Side-chain changes in a minibinder against DNA polymerase III subunit chi

The target was DNA polymerase III subunit chi from Gammaproteobacteria.

Target sequence: MTQINFYNLQQDTEQMRKLFACRLTEKALSLGHRVCLFAGSEAIASEIDALLWSFSSTSFIPHAIVAANGTSAEDVSIAVSTLPRDATDVVINLTSDALDNVEGIARVNEIIIQEPEALEQARARYRHYQQAGVKPEMIKL

Starting binder sequence: QSFSDLLSENPQKEWLARRDRLIARYKSGEISEEKFDIAWDILMEQAYDFFDEEEAEELKKKKYN

Backbone model:
């Protein structure tokens, strides 16, 4: 059964949302999981790619942007509009929309910031998952 | 490692470490010039999140070579 976590940050900027996504990726990778950062656009994918290159943890995070319907040799992939064909343990959703189909995904991580429009979109995503019969968990930070 | 480290005591120090690591990865050949230029521009824009405007402008003037 897919687990859906909503990480509720106290910060209110998209920059902090993206930096937190990098931290979640590092954590999931350290646990041996394959991670997909689902960007939703070429612009966001490029920003995430750049953040991962400069992310200053103690270890390099190998990653690749995956073309539509593509696959990746790296444990971390950045998908633009279509999730990779390969099995994915963790998806970090950086789009404004809920994932239409979560079958085959062990965990979906959603990130909430305290910006009014982002909050409204996050509530819509939460409701979408509830209507799909998947009970999301809210994780307050 | 905790989530508070991302938001914490030394955001300026962390930004400077990211800059130094990006430069090192470029010099080692891990990252292409094209990818480095994109990442460098984004990192420089992020300086305004962690430094005042005057400091951020000075950081952007520094050459990486």
């Amino acid at each position: 059964m897919t687990q859906i976590n909503f990480y509720n940050l106290q910060q209110d900027t998209e920059q902090m949302r993206k930096l937190f996504a990098c931290r979640l990726t590092e954590k999931a990778l350290s646990l041996g999981h394959r991670v997909c950062l689902f960007a939703g656009s070429e612009a966001i994918a490029s920003e995430i790619d750049a953040l991962l290159w400069s992310f200053s943890s103690t270890s390099f995070i190998p990653h690749a942007i995956v073309a539509a319907n593509g696959t990746s040799a790296e444990d971390v992939s950045i998908a633009v509009s279509t999730l990779p064909r390969d099995a994915t343990d963790v998806v970090i959703n950086l789009t404004s929309d809920a994932l239409d189909n979560v079958e085959g995904i062990a965990r979906v991580n959603e990130i909430i910031i305290q910006e009014p429009e982002a909050l409204e979109q996050a509530r819509a995503r939460y409701r979408h998952y509830q209507q799909a019969g998947v009970k999301p968990e809210m994780i307050k930070l | 490692q905790s989530f508070s480290d991302l938001l914490s005591e030394n955001p300026q120090k962390e930004w400077l470490a990211r800059r130094d690591r990006l430069i090192a990865r470029y010099k080692s050949g891990e990252i292409s010039e094209e990818k480095f230029d994109i990442a460098w521009d984004i990192l420089m824009e992020q300086a305004y999140d962690f430094f005042d405007e005057e400091e951020a402008e000075e950081l952007k003037k520094k050459k990486y070579n």

All structures and binding effects were computed rather than measured, and they may be mistaken.

The first candidate carried A39M, in the binder's second helix. The predicted verdict was that binding worsened relative to the template, the best design so far. Neither sequence could be placed reliably on the target, so contacts could not explain the cost of the longer side chain. The starting design remained the template.

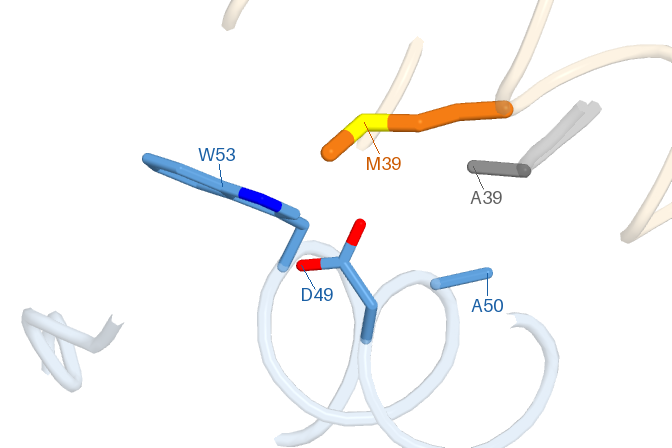
Binder change A39M near target Asp49, Ala50 and Trp53, with the old side chain gray, the new one orange and target residues blue. Throughout, dashed lines are the polar contacts of just the one model drawn; the description keeps to bonds found in a majority of the models.

Candidate L22P+I38L was classed as lowering predicted affinity and was dropped. Its position on the target was also uncertain. Proline lacks a backbone amide hydrogen and may have disrupted the first helix, although its effect could not be separated from that of the leucine in the second.

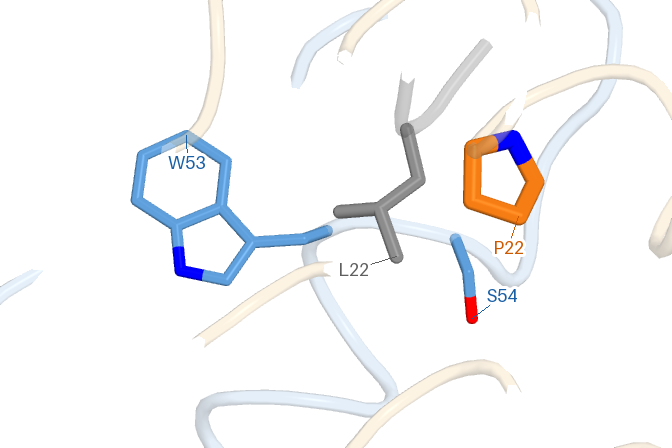
Binder change L22P near target Trp53 and Ser54.

With Q46E, the modelled interface was likely worse than that of the template. The discarded change put a negative charge in place of a neutral amide on the second helix, but no dependable binding arrangement emerged to show why this mattered.

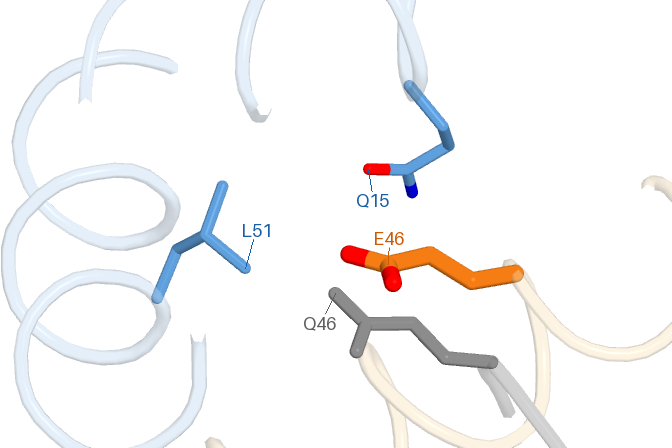
Binder change Q46E near target Gln15 and Leu51.

The L7N+Q46Y form was predicted to grip the target less tightly. A loop leucine became polar and the second helix gained an aromatic ring. Again there were no trustworthy contacts to interpret, and the starting design was retained.

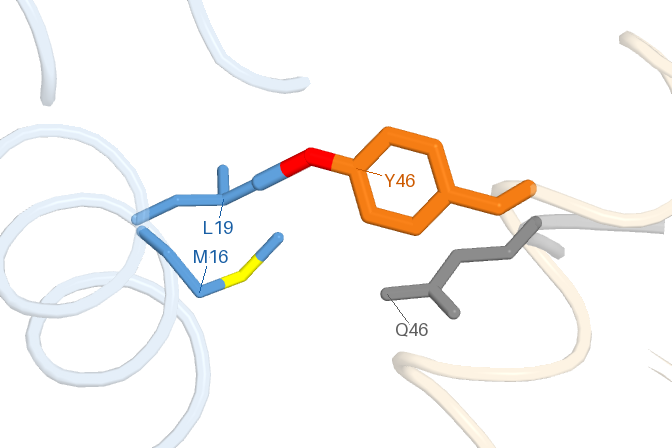
Binder change Q46Y near target Met16 and Leu19, with the old binder laid onto the new pose.

For F3Y+R18F, the computed verdict was greatly improved binding. The binder now settled into a defined position, with its loop residue Tyr3 against target Tyr7. Binder Phe18, on the first helix, lay against target Leu19, Leu51, Ser54 and Phe55. This largely nonpolar patch plausibly suited a phenyl ring better than a charged arginine, although the gain belonged to the pair. Both changes entered the template.

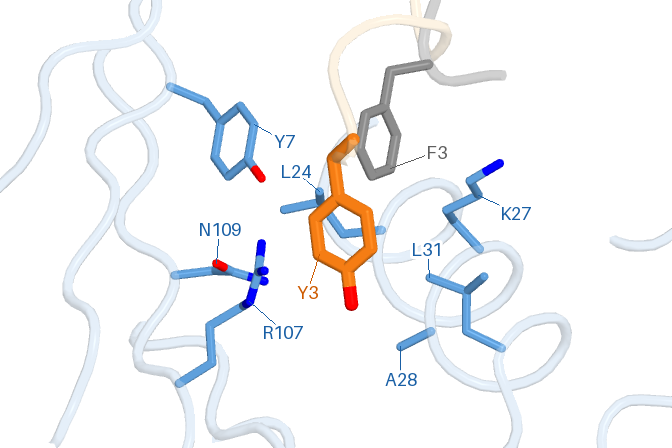
Binder change F3Y near target residues including Tyr7, Leu24 and Lys27, with the old binder laid onto the new pose.

Candidate L6V+E30Q was rated as roughly preserving predicted affinity and was not adopted. The smaller valine in the binder's loop lost target Tyr7 but still met Phe20, Arg23, Leu24 and Lys27. Binder residue 30 touched target Phe60 whether charged or neutral. A new backbone hydrogen bond from binder Gln1 to target Arg107 may have offset the lost packing.

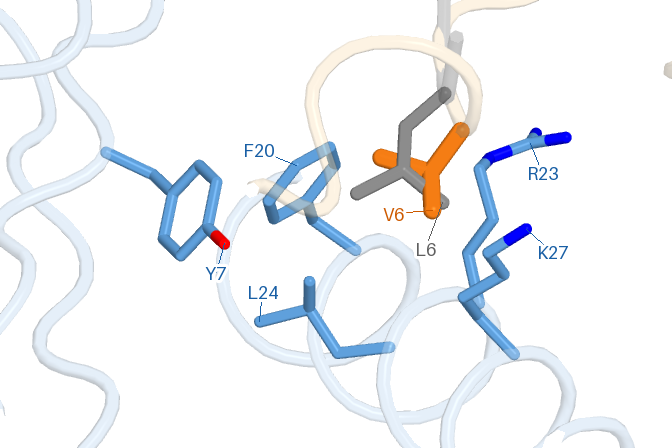
Binder change L6V among target Tyr7, Phe20, Arg23, Leu24 and Lys27.

The interface computed for R21E+Q46K was likely far worse than the template's. Binder Arg21 had formed hydrogen bonds to the backbone of target Ser54 and Phe55, while binder Gln46 had rested on target Leu19. The candidate had no reliable placement and was rejected. Glutamate cannot donate hydrogen bonds as arginine does, which offered one explanation, though a lysine beside nonpolar surface may also have hurt.

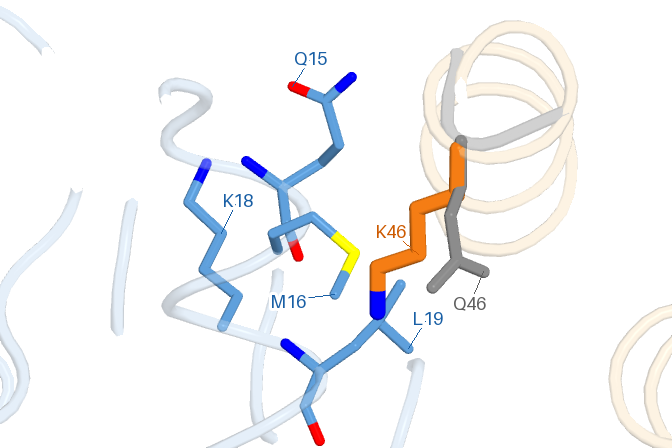
Binder change Q46K near target Gln15, Met16, Lys18 and Leu19, with the candidate laid onto the template's pose.

The Q46Y form was expected to hold the target less tightly. The tyrosine kept the contact with target Leu19 and also reached Met16, so the contacts did not explain the decline. Touching more of the target was evidently not enough, and glutamine stayed.

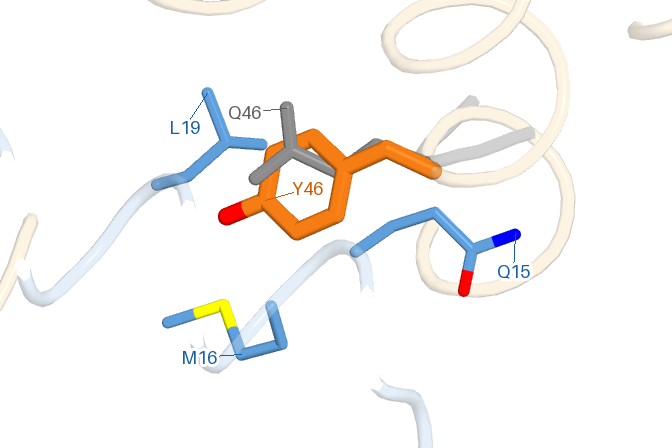
Binder change Q46Y beside target Gln15, Met16 and Leu19.

The verdict on F18V+I31N was that predicted binding worsened sharply. In the template, Phe18 covered the patch around target Leu19 and Phe55, and Ile31 leaned on target Trp53. The candidate no longer docked convincingly and was set aside. A short valine and a polar asparagine probably supplied too little nonpolar surface, though either could have been responsible.

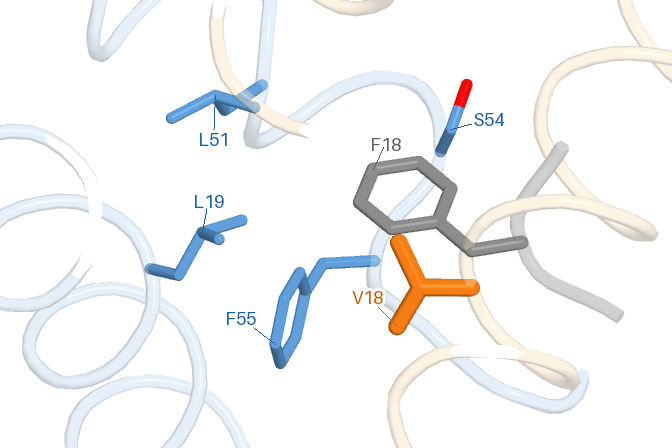
Binder change F18V facing target Leu19, Leu51, Ser54 and Phe55.

Candidate L6Y+K35A was classed as strongly lowering predicted affinity. Binder Leu6 had nestled among target Tyr7, Phe20, Arg23, Leu24 and Lys27. Binder Lys35 had formed a salt bridge with target Asp49 while lying along Ala50 and Trp53. Tyrosine may have crowded the first site, and alanine could not supply the charge at the second. No clear binding arrangement survived, and the template stood.

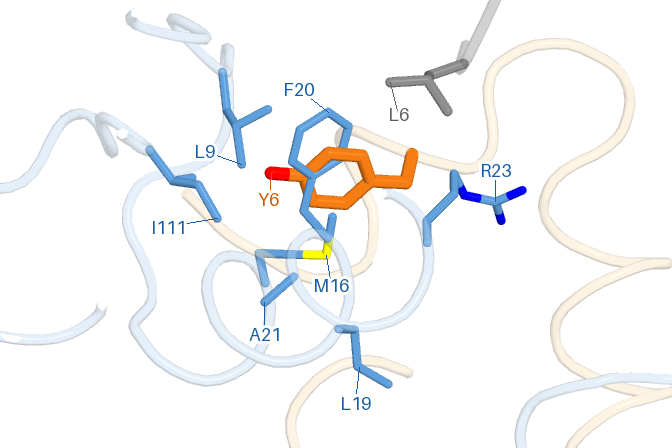
Binder change L6Y near target residues including Leu19, Phe20 and Arg23, with the candidate laid onto the template's pose.

With Y3E+F18W, the modelled interface was likely much poorer than the template's. The binder lost its defined position, and neither change was kept. Glutamate removed the ring that had met target Tyr7, while tryptophan may have been too bulky for the patch around target Leu19 and Leu51. The pairing left open whether tryptophan alone would have been tolerated.

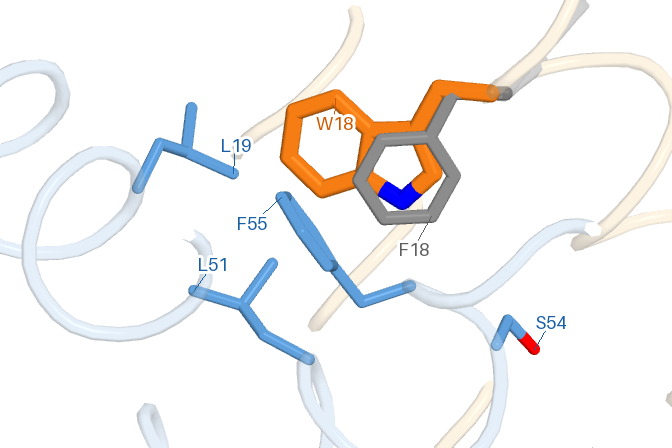
Binder change F18W near target Leu19, Leu51, Ser54 and Phe55, with the candidate laid onto the template's pose.

The D5E+F50L form was predicted to grip more tightly and became the template. Binder Glu5 kept the loop's salt bridge with target Lys27 and, being one methylene longer, also packed against it. Binder Phe50 had only grazed target Met16, and leucine there made no lasting contact. Elsewhere, binder Leu22 gained contact with target Ser54, while binder Arg25 lost a hydrogen bond to the backbone of target Ser56. The closer fit at Lys27 was a plausible but unproven cause.

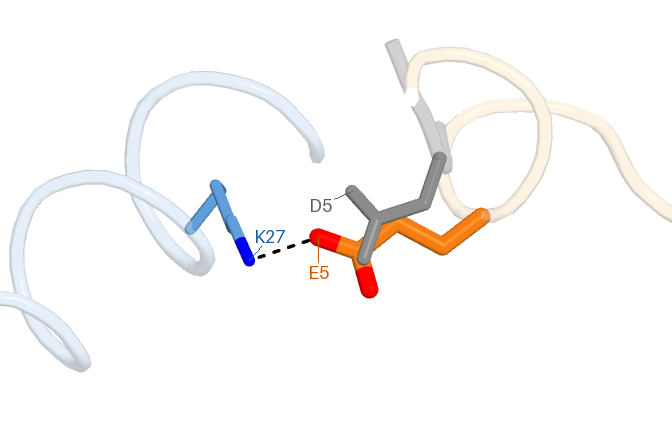
Binder change D5E beside target Lys27.

For W15L+D49Y, the computed verdict was improved binding, and both changes were carried forward. Binder residue 15 had no persistent target contact in either form. On the second helix, binder residue 49 traded a hydrogen bond to target Gln15 for packing against Gln11. Binder Ala39 also gained target Leu51, while binder Leu22 eased away from target Ser54. The tyrosine's reach may have helped, as may an indirect effect of the leucine.

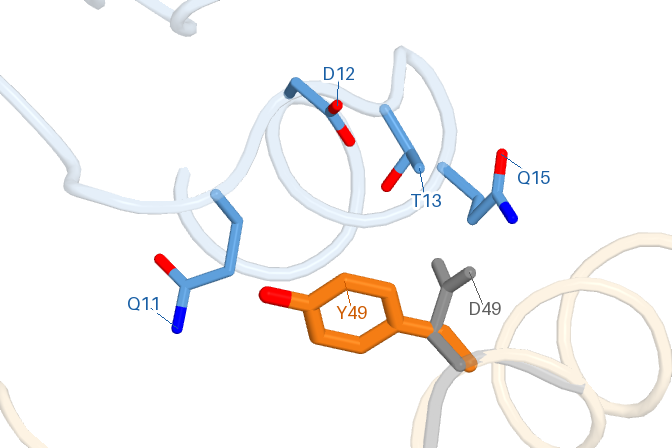
Binder change D49Y near target Gln11, Asp12, Thr13 and Gln15.

Candidate L22S+A39Y was rated as greatly lowering predicted affinity. Binder Leu22 had only brushed target Ser54, whereas binder Ala39 sat against target Ala50 and Leu51. A tyrosine probably could not fit where a methyl group had sufficed, and serine may have weakened the first helix. The candidate could not be placed with confidence and was dropped.

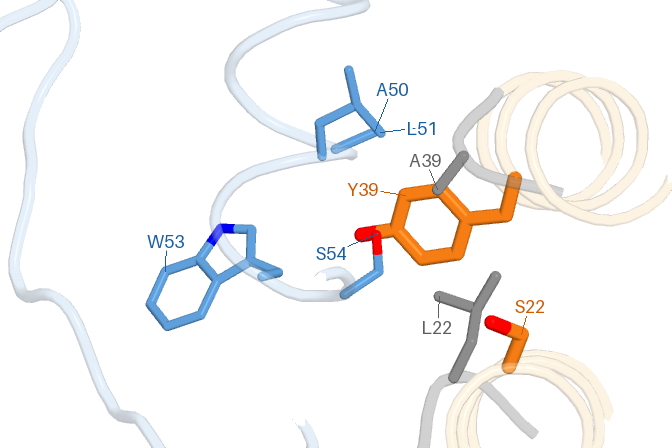
Binder changes L22S+A39Y near target Ala50, Leu51, Trp53 and Ser54.

The interface modelled for R19M was likely better than the template's, and the change was adopted. Neither residue at this first-helix position made steady contact with the target, so the benefit appeared indirect, perhaps through a shift in how the helix sat. Binder Leu22 and Arg25 gained packing against target Trp53, and binder Arg21 against target Ser54. In exchange, binder Phe18 lost target Leu51, Arg25 lost target Ser54, and Arg21 lost its hydrogen bond to the backbone of target Phe55.

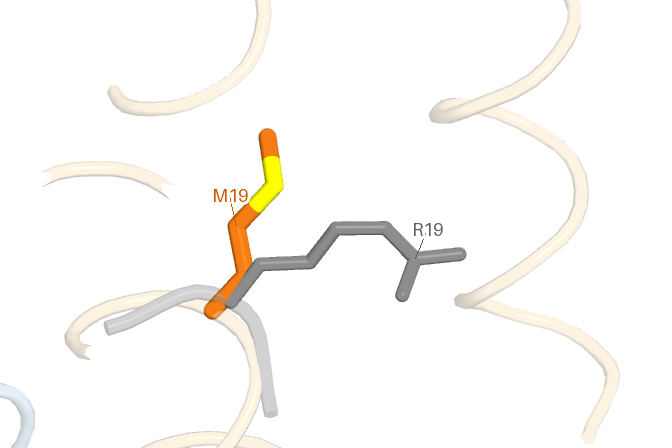
Binder change R19M, with no target residue close enough to be drawn.

The F18R form was predicted to grip far less tightly. Restoring the original arginine removed the ring lying against target Leu19, Ser54 and Phe55, and the binder lost its settled position. This single change isolated the importance of binder Phe18, which was retained. The likely reason was that a flexible, charged side chain could not replace its hydrophobic packing.

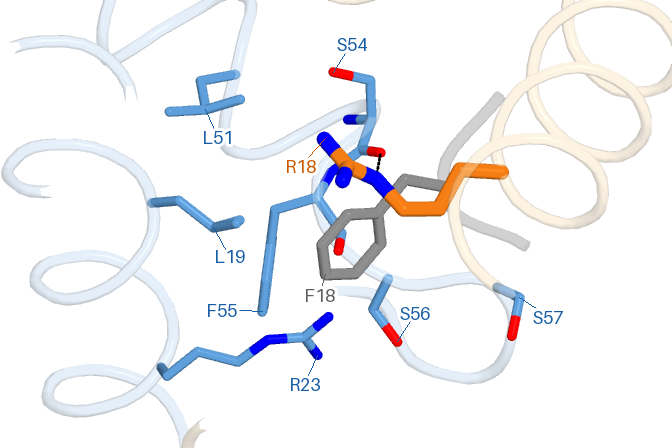
Binder change F18R near target residues including Leu19, Arg23, Ser54 and Phe55.

The verdict on Y3N+F18N was much weaker predicted binding, and the template was kept. Binder Tyr3 had touched target Tyr7 and Ile139, and binder Phe18 had covered target Leu19, Ser54 and Phe55. With both rings gone, no reliable complex emerged, presumably because small polar amides matched these surfaces poorly.

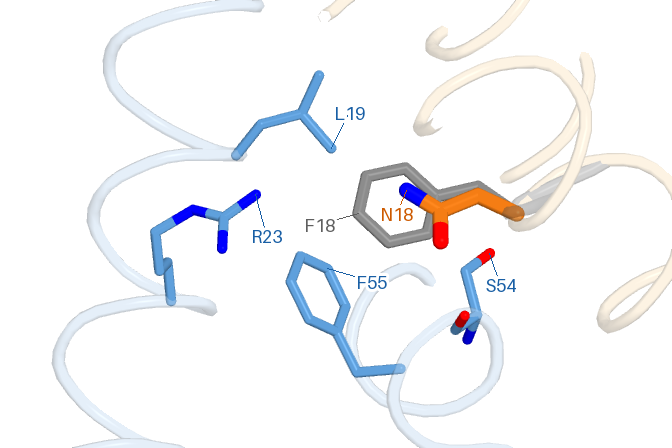
Binder change F18N near target Leu19, Arg23, Ser54 and Phe55, with the candidate laid onto the template's pose.

The best design overall carried F3Y+D5E+W15L+R18F+R19M+D49Y+F50L. It had a confidently modelled interface and was predicted to bind far better than the start.

Final binder sequence: QSYSELLSENPQKELLAFMDRLIARYKSGEISEEKFDIAWDILMEQAYYLFDEEEAEELKKKKYN

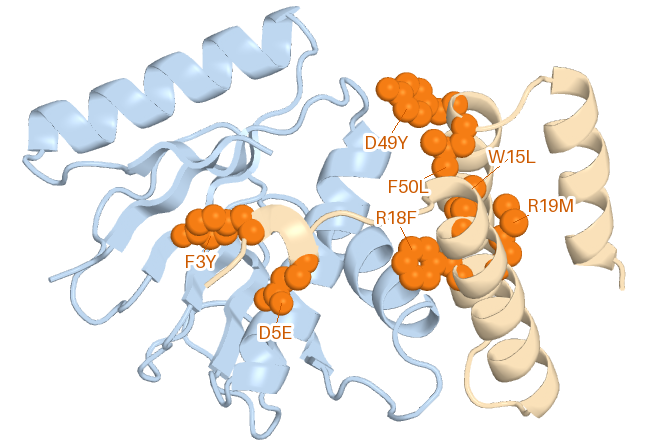
The whole final complex, with the target pale blue, the binder pale orange and side chains that differ from the start as orange spheres.

Against this target, the predictions most clearly favored phenylalanine at binder position 18, facing target Leu19 and Phe55. In the binder's opening loop, they favored designs with an aromatic Tyr3 against target Tyr7, an acidic Glu5 at target Lys27 and an aliphatic Leu6 beside target Phe20 and Leu24. Along the second helix, the preferred design placed a small Ala39 and nonpolar Ile38, Ile42 and Leu43 against the target helix bearing Ala50 and Leu51, with Gln46 at target Gln15 and Tyr49 at target Gln11.

Its Arg21 and Arg25 donated hydrogen bonds to the target backbone from Trp53 to Ser56, its Leu22 and Ile31 lay against target Trp53, and its Glu14 and Lys35 paired with target Arg23 and Asp49, respectively. Methionine was preferred to arginine at binder position 19 despite making no steady contact. The predictions disfavored arginine at 18 and tyrosine at 46. On the weaker evidence of paired changes, they also argued against valine, tryptophan or asparagine at 18, bulky rings at 6 or 39, and loss of the basic side chains at 21 and 35.